Engineering a nanobody against a Listeria SPOR domain-containing protein

The target is a SPOR domain-containing protein from Listeria, represented by this sequence: MESYVVDIIQDSNKFRVIHKYSCADIPVRENRLILGKFDTPQDALKSAYTNYSQFSLKFRLCPLCTVSEGGSVDEY

The starting nanobody, numbered sequentially rather than by an antibody scheme, is: EVQLVESGGGLVQPGGSLTLSCAASGFTVSDYIMAWYRQAPGKKRELVAGILTPRITSYMDSVKGRFTISRDNAKNSVYLQMNSLRAEDTAVYYCAARDATVDGNSPEYYYWGQGTLVTVSS

Predicted starting complex, target first:
Amino acid sequence: MESYVVDIIQDSNKFRVIHKYSCADIPVRENRLILGKFDTPQDALKSAYTNYSQFSLKFRLCPLCTVSEGGSVDEY
Amino acid sequence: EVQLVESGGGLVQPGGSLTLSCAASGFTVSDYIMAWYRQAPGKKRELVAGILTPRITSYMDSVKGRFTISRDNAKNSVYLQMNSLRAEDTAVYYCAARDATVDGNSPEYYYWGQGTLVTVSS
Repeated sequence: MESYVVDIIQDSNKFRVIHKYSCADIPVRENRLILGKFDTPQDALKSAYTNYSQFSLKFRLCPLCTVSEGGSVDEY
Repeated sequence: EVQLVESGGGLVQPGGSLTLSCAASGFTVSDYIMAWYRQAPGKKRELVAGILTPRITSYMDSVKGRFTISRDNAKNSVYLQMNSLRAEDTAVYYCAARDATVDGNSPEYYYWGQGTLVTVSS
């Protein structure tokens, strides 16, 4: 189980990127939304879409810190 | 203990404006999803506006362009600026807070204020 955050700054495709807290590319503290602790990056992604659904945001997983979990950002 | 205290409601003419305030204690507003709901007599409580950050807000369609939600972290407070008020906006307005790490958007996961009455008389 690991802690996850969202970068509140959109990328060029309007996605907000989800990182593990241990990520080398973790956004600065001021740009983090705390998601909580999850067993998998896929659970973190699902939680982001559930918990922030009223804001119609788009999320994707960081390709650097979540790729070792076997997931593809295209599946989300 | 978590408390939310609304103020600023009152009687206003159609086309008029009001500012609602919500003072929070027991938590930091920037750590929560803050929202305004309203409930008219005989109707379900409905989401009016929400704020996650100053740049991430949501509004119900009928209030877009008329209402603005905002947050002042130094005062630990949330506001709803209501302009161009209509008779249909008459309701008790509630400030609500939800911990963003809790699953679901159901009202049962929110902390609620006592409400403040807005009456728009035609």

All structures and binding outcomes here are computed predictions, untested by experiment.

The first variant makes G50K and S58T in CDR2 of the starting nanobody, the reference until something outperforms it. G50 grazes target Q54 and F55, and S58 rests against target F55. With both mutations, binding is expected to fall sharply. No reliable pose emerges, perhaps because lysine cannot fit where glycine sat.

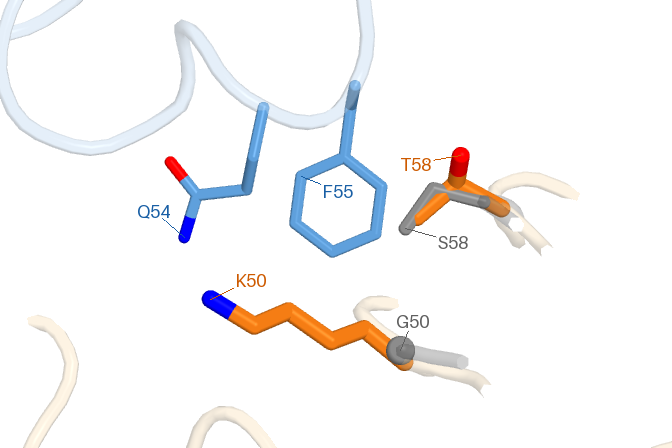
G50K and S58T beside target Q54 and F55, with old side chains gray, new ones orange and target residues blue. Each close-up shows one of several predicted models, with close polar atoms joined by dashes; the text counts only contacts that most of the models share.

Next come I33V in CDR1 and L52I in CDR2. Both original residues touch target Y52 and F55, and L52 also reaches target L33. In the model, this variant seems to bind more strongly, and it becomes the reference. V33 touches only target F55, while I52 keeps all of leucine's partners. Elsewhere, some packing is lost, but binder L47 gains target F55, and binder P54 and R55 gain target I8. The reshaped side chains may let the nanobody settle better around the aromatic rings.

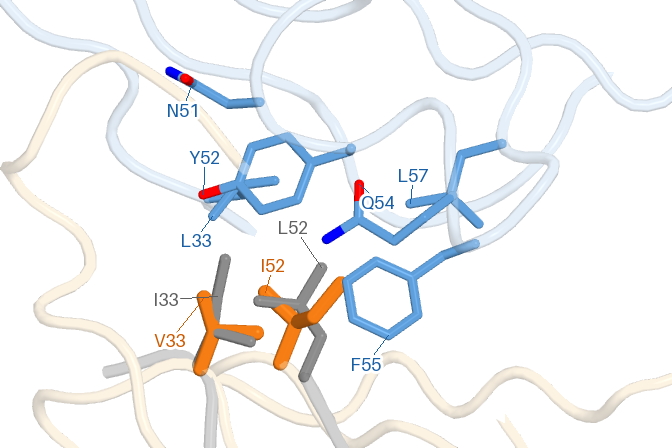
I33V and L52I near target L33, Y52 and F55.

In CDR3, V102T and N105L replace a valine that grazes target N51 and an asparagine that hydrogen-bonds to target S53. If both are made, the nanobody is predicted to bind worse. T102 still only brushes target N51, L105 lies against target T50 and Q54, and binder Y37 gains a hydrogen bond to that glutamine. These gains may not repay the bond lost with asparagine.

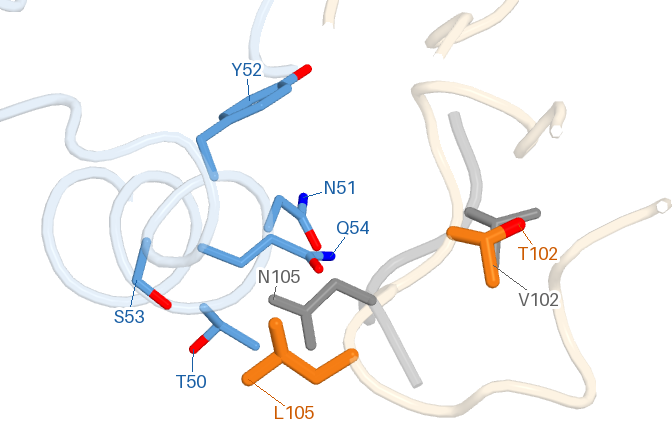
V102T and N105L along target residues T50 to Q54.

V33I restores isoleucine beside target F55, while D103N neutralizes a CDR3 residue that skims target N51. Following these mutations, the complex shows severely impaired predicted binding. There is no dependable pose from which to apportion blame.

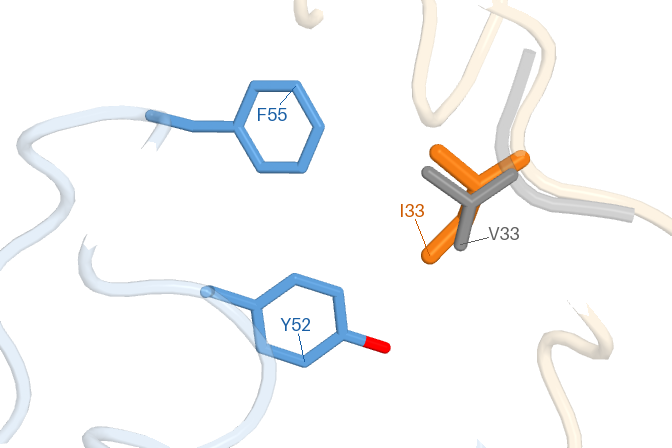
V33I beside target Y52 and F55.

D103L and Y110K replace that same aspartate and a CDR3 tyrosine that hydrogen-bonds to target Q54. The predicted outcome is a gain of affinity, and both join the reference. Neither new residue holds a steady target contact. However, framework Y37 now hydrogen-bonds to target Q54, and the backbones of binder A100 and V102 bond to target Y52 and N51, respectively. The benefit is probably indirect, through the way CDR3 sits.

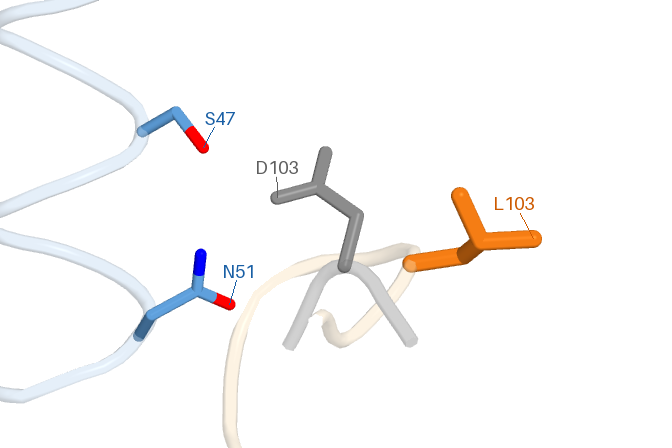
D103L near target S47 and N51.

R98F and N105R also alter CDR3. R98 hydrogen-bonds to target Q54 and the backbone of target N51, whereas N105 now only brushes target T50. With this pair, binding is expected to decrease relative to the reference. F98 meets target F55, R105 finds no lasting partner, and the backbone bonds from binder A100 and V102 disappear. Aromatic packing seems a poor substitute for arginine's hydrogen bonds.

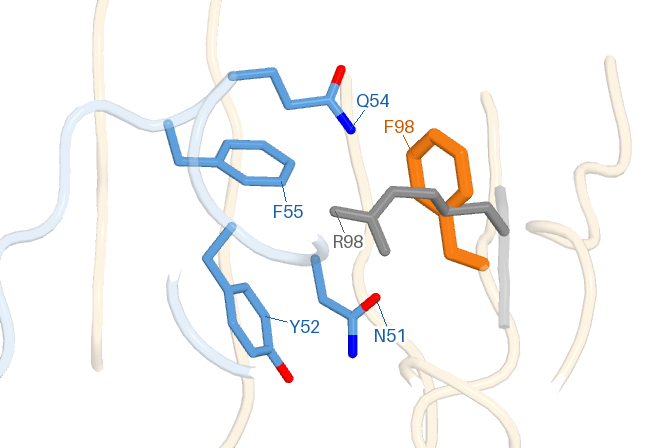
R98F among target N51, Y52, Q54 and F55.

V33I is now made alone, enlarging the valine that touches target F55. This variant appears to bind far less strongly in the model. I33 adds a contact with target Y52, and CDR3 gains hydrogen bonds to target N51. Yet binder P54 leaves target R32 and L33, and binder R55 loses its bond to target E30. One extra methylene may be enough to lever CDR2 away.

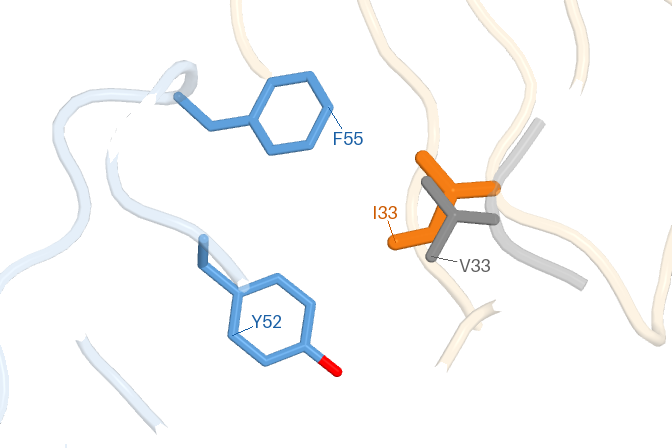
V33I with target Y52 and F55.

R98L and Y109F remove polar groups from CDR3. Both original residues hydrogen-bond to target Q54, and R98 also holds the target N51 backbone. If these mutations are made, binding is predicted to be worse. L98 has no stable contact, F109 packs against target F55, and binder A100 and V102 again lose their backbone bonds. This patch apparently needs hydrogen-bonding partners.

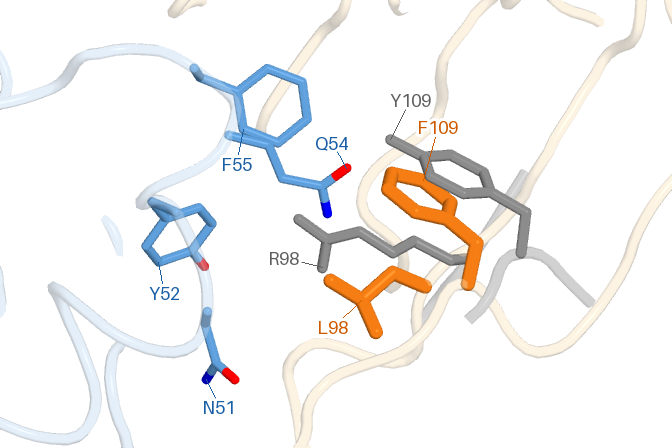
R98L and Y109F near target N51, Y52, Q54 and F55.

I52L reverts the residue lying against target L33, Y52 and F55, while L103N changes one without a regular partner. Following both, the modelled complex shows impaired binding. L52 touches the same residues, but the pose shifts. Despite some new contacts, binder Y37, L47 and P54 lose their links to target Q54, F55 and I8, respectively. Branching at binder position 52 may set the docking angle, although L103N could contribute.

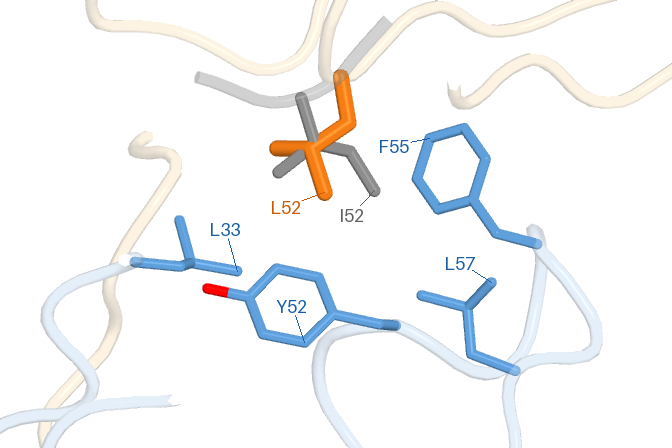
I52L amid target L33, Y52, F55 and L57.

In CDR2, G50M and I56M replace the glycine close to target F55 and an isoleucine nestled against target I8, R16 and L57. The predicted outcome is a large loss of affinity, with no convincing pose. As with G50K, crowding at position 50 is plausible, but neither mutation is tested alone.

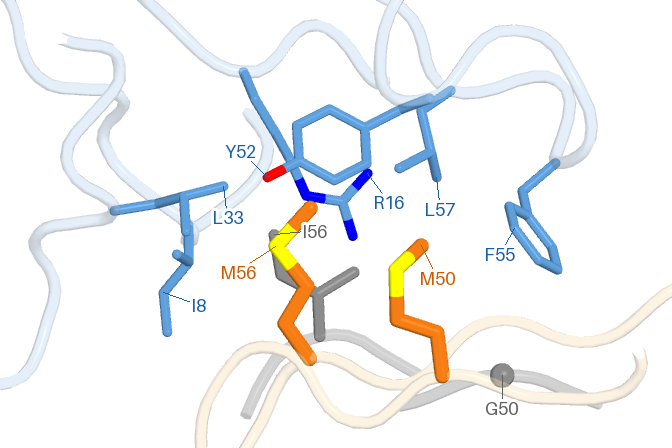
G50M and I56M near target I8, R16, F55 and L57.

R98G and Y109V shorten the two CDR3 side chains that bond to target Q54, the arginine also reaching target N51. Once both are in place, binding is expected to drop steeply. The nanobody cannot be placed with confidence, plausibly because it loses polar anchors while glycine loosens the loop.

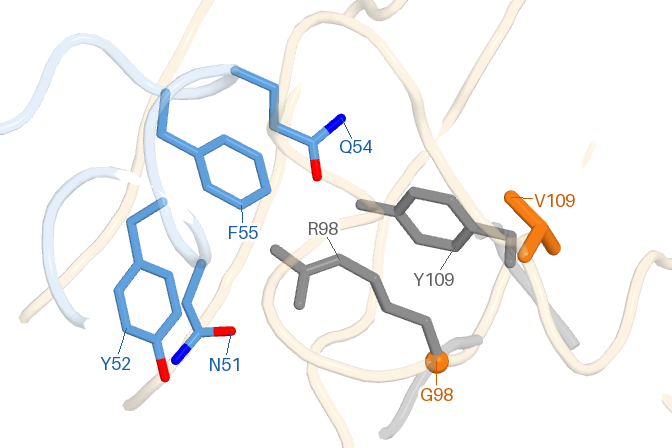
R98G and Y109V, laid onto the reference pose, near target N51 and Q54.

R98T changes that arginine again, alongside V102E at a valine that contacts target N51 through packing and a backbone hydrogen bond. The variant seems, by prediction, to bind far less strongly. Neither replacement engages the target steadily, and binder A100 and Y109 lose their hydrogen bonds, although binder L103 now touches target N51 and Y52. Threonine is probably too short to stand in for arginine.

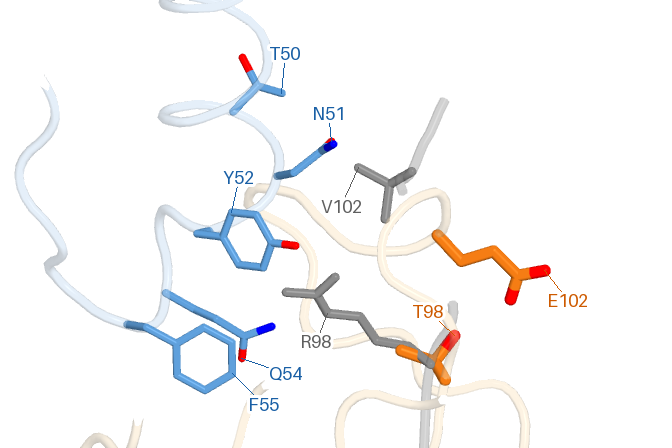
R98T and V102E near target N51, Y52 and Q54.

V33L enlarges the valine on target F55. It comes with R55L, at a CDR2 arginine that lies against target I8 and hydrogen-bonds to target N31 and the target E30 backbone. If both are made, the nanobody is expected to bind much worse. Binder L33 reaches target Y52 as well as F55, binder L55 keeps only target I8, and the pose moves. Added bulk and lost hydrogen bonds may both matter.

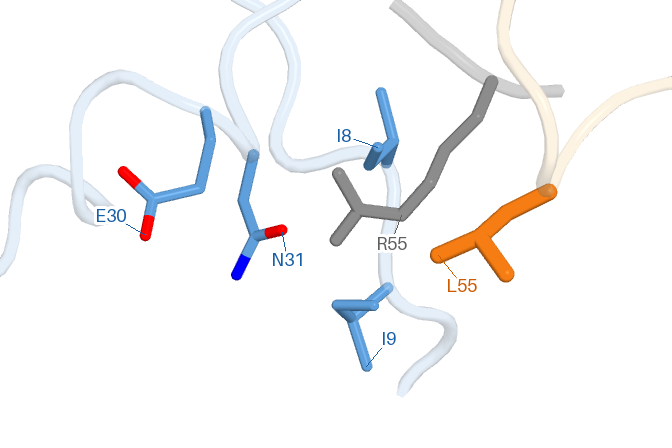
R55L beside target I8, I9, E30 and N31.

R55N alone alters the arginine spanning target I8, E30 and N31. Following this mutation, computed binding is greatly impaired. N55 makes no persistent contact, and the nanobody shifts, breaking the links from its Y37 and L47 to target Q54 and F55. Asparagine is polar but apparently lacks the necessary reach.

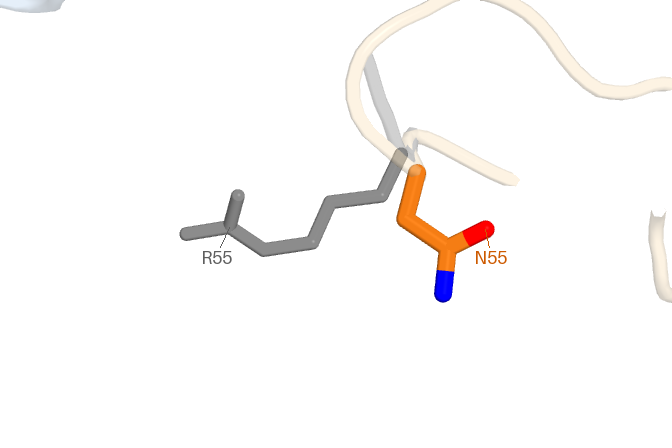
R55N, with the reference nanobody laid onto the variant's pose.

I52Y and P107K replace the isoleucine against target L33, Y52 and F55 and a CDR3 proline that skims target T50, N51 and Q54. The prediction is a large loss of affinity. No credible pose is found; tyrosine may overfill the hydrophobic site, or losing proline may unsettle CDR3.

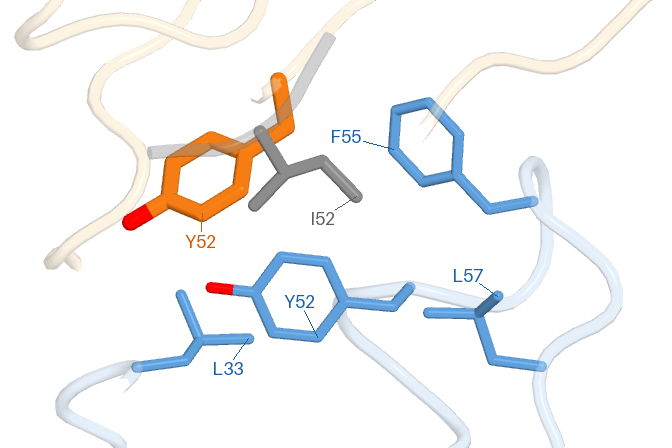
I52Y among target L33, Y52, F55 and L57.

D99K reverses the charge of a CDR3 residue that has no consistent target contact. With it, binding is expected to increase, and the variant becomes the reference. K99 also lacks a steady partner, but a backbone bond from binder T101 to target N51 replaces those from binder A100 and V102. These contacts do not clearly explain the gain; charge or loop shape may.

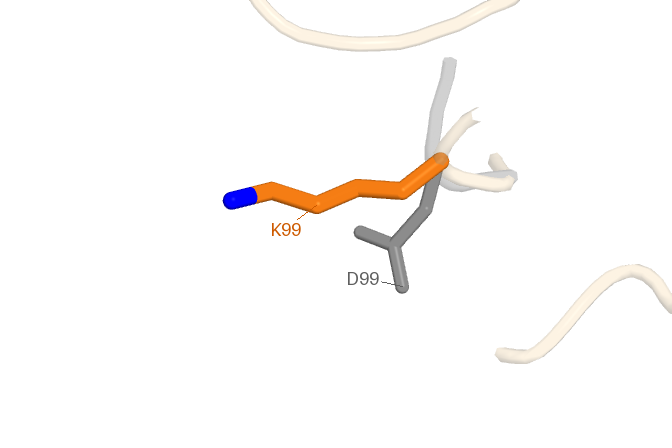
D99K, with no target residue near enough to draw.

R55N is paired with P107A, changing the arginine on target I8, E30 and N31 and the proline grazing target T50 and N51. In the model, the variant seems to bind far less strongly than the reference. It has no trustworthy pose, consistent with the damage from R55N alone.

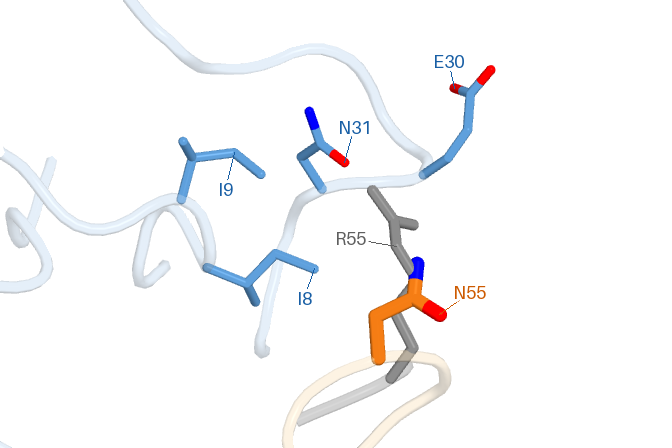
R55N, laid onto the reference pose, near target I8, I9, E30 and N31.

The best design carries I33V, L52I, D99K, D103L and Y110K. It is predicted to bind far better than the starting nanobody, with moderate confidence in its interface. Its sequence is: EVQLVESGGGLVQPGGSLTLSCAASGFTVSDYVMAWYRQAPGKKRELVAGIITPRITSYMDSVKGRFTISRDNAKNSVYLQMNSLRAEDTAVYYCAARKATVLGNSPEYKYWGQGTLVTVSS

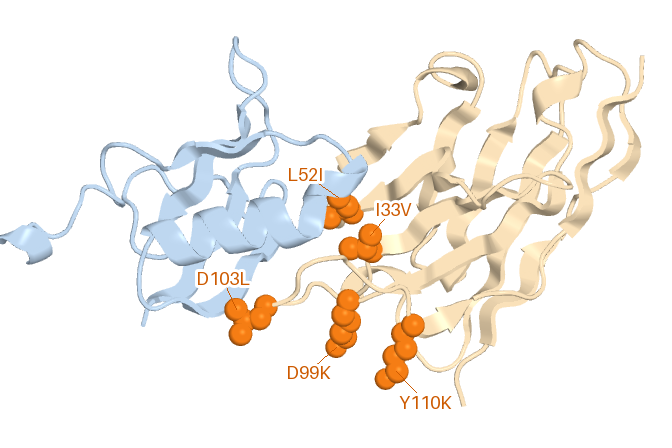
The final complex, with the target pale blue, the nanobody pale orange and mutated side chains as orange spheres.

The predictions favor compact hydrophobic side chains around target L33, Y52 and F55: valine at binder position 33 and, less certainly, isoleucine at 52, supported by binder L47 and S58. Binder P54 and I56 extend the packing to target I8. Long polar side chains anchor the flanks, with binder R55 reaching target E30 and N31, and binder R98 reaching target N51 and Q54. Binder Y37 and Y109 also bond to that glutamine. Away from direct contact, the predictions favor binder K99, and L103 together with K110.

They argue most directly against enlarging binder V33 or shortening R55. On the evidence of paired mutations, they also discourage replacing binder R98, removing the hydroxyl of Y109, or putting a long side chain at position 50 or an aromatic ring at 52.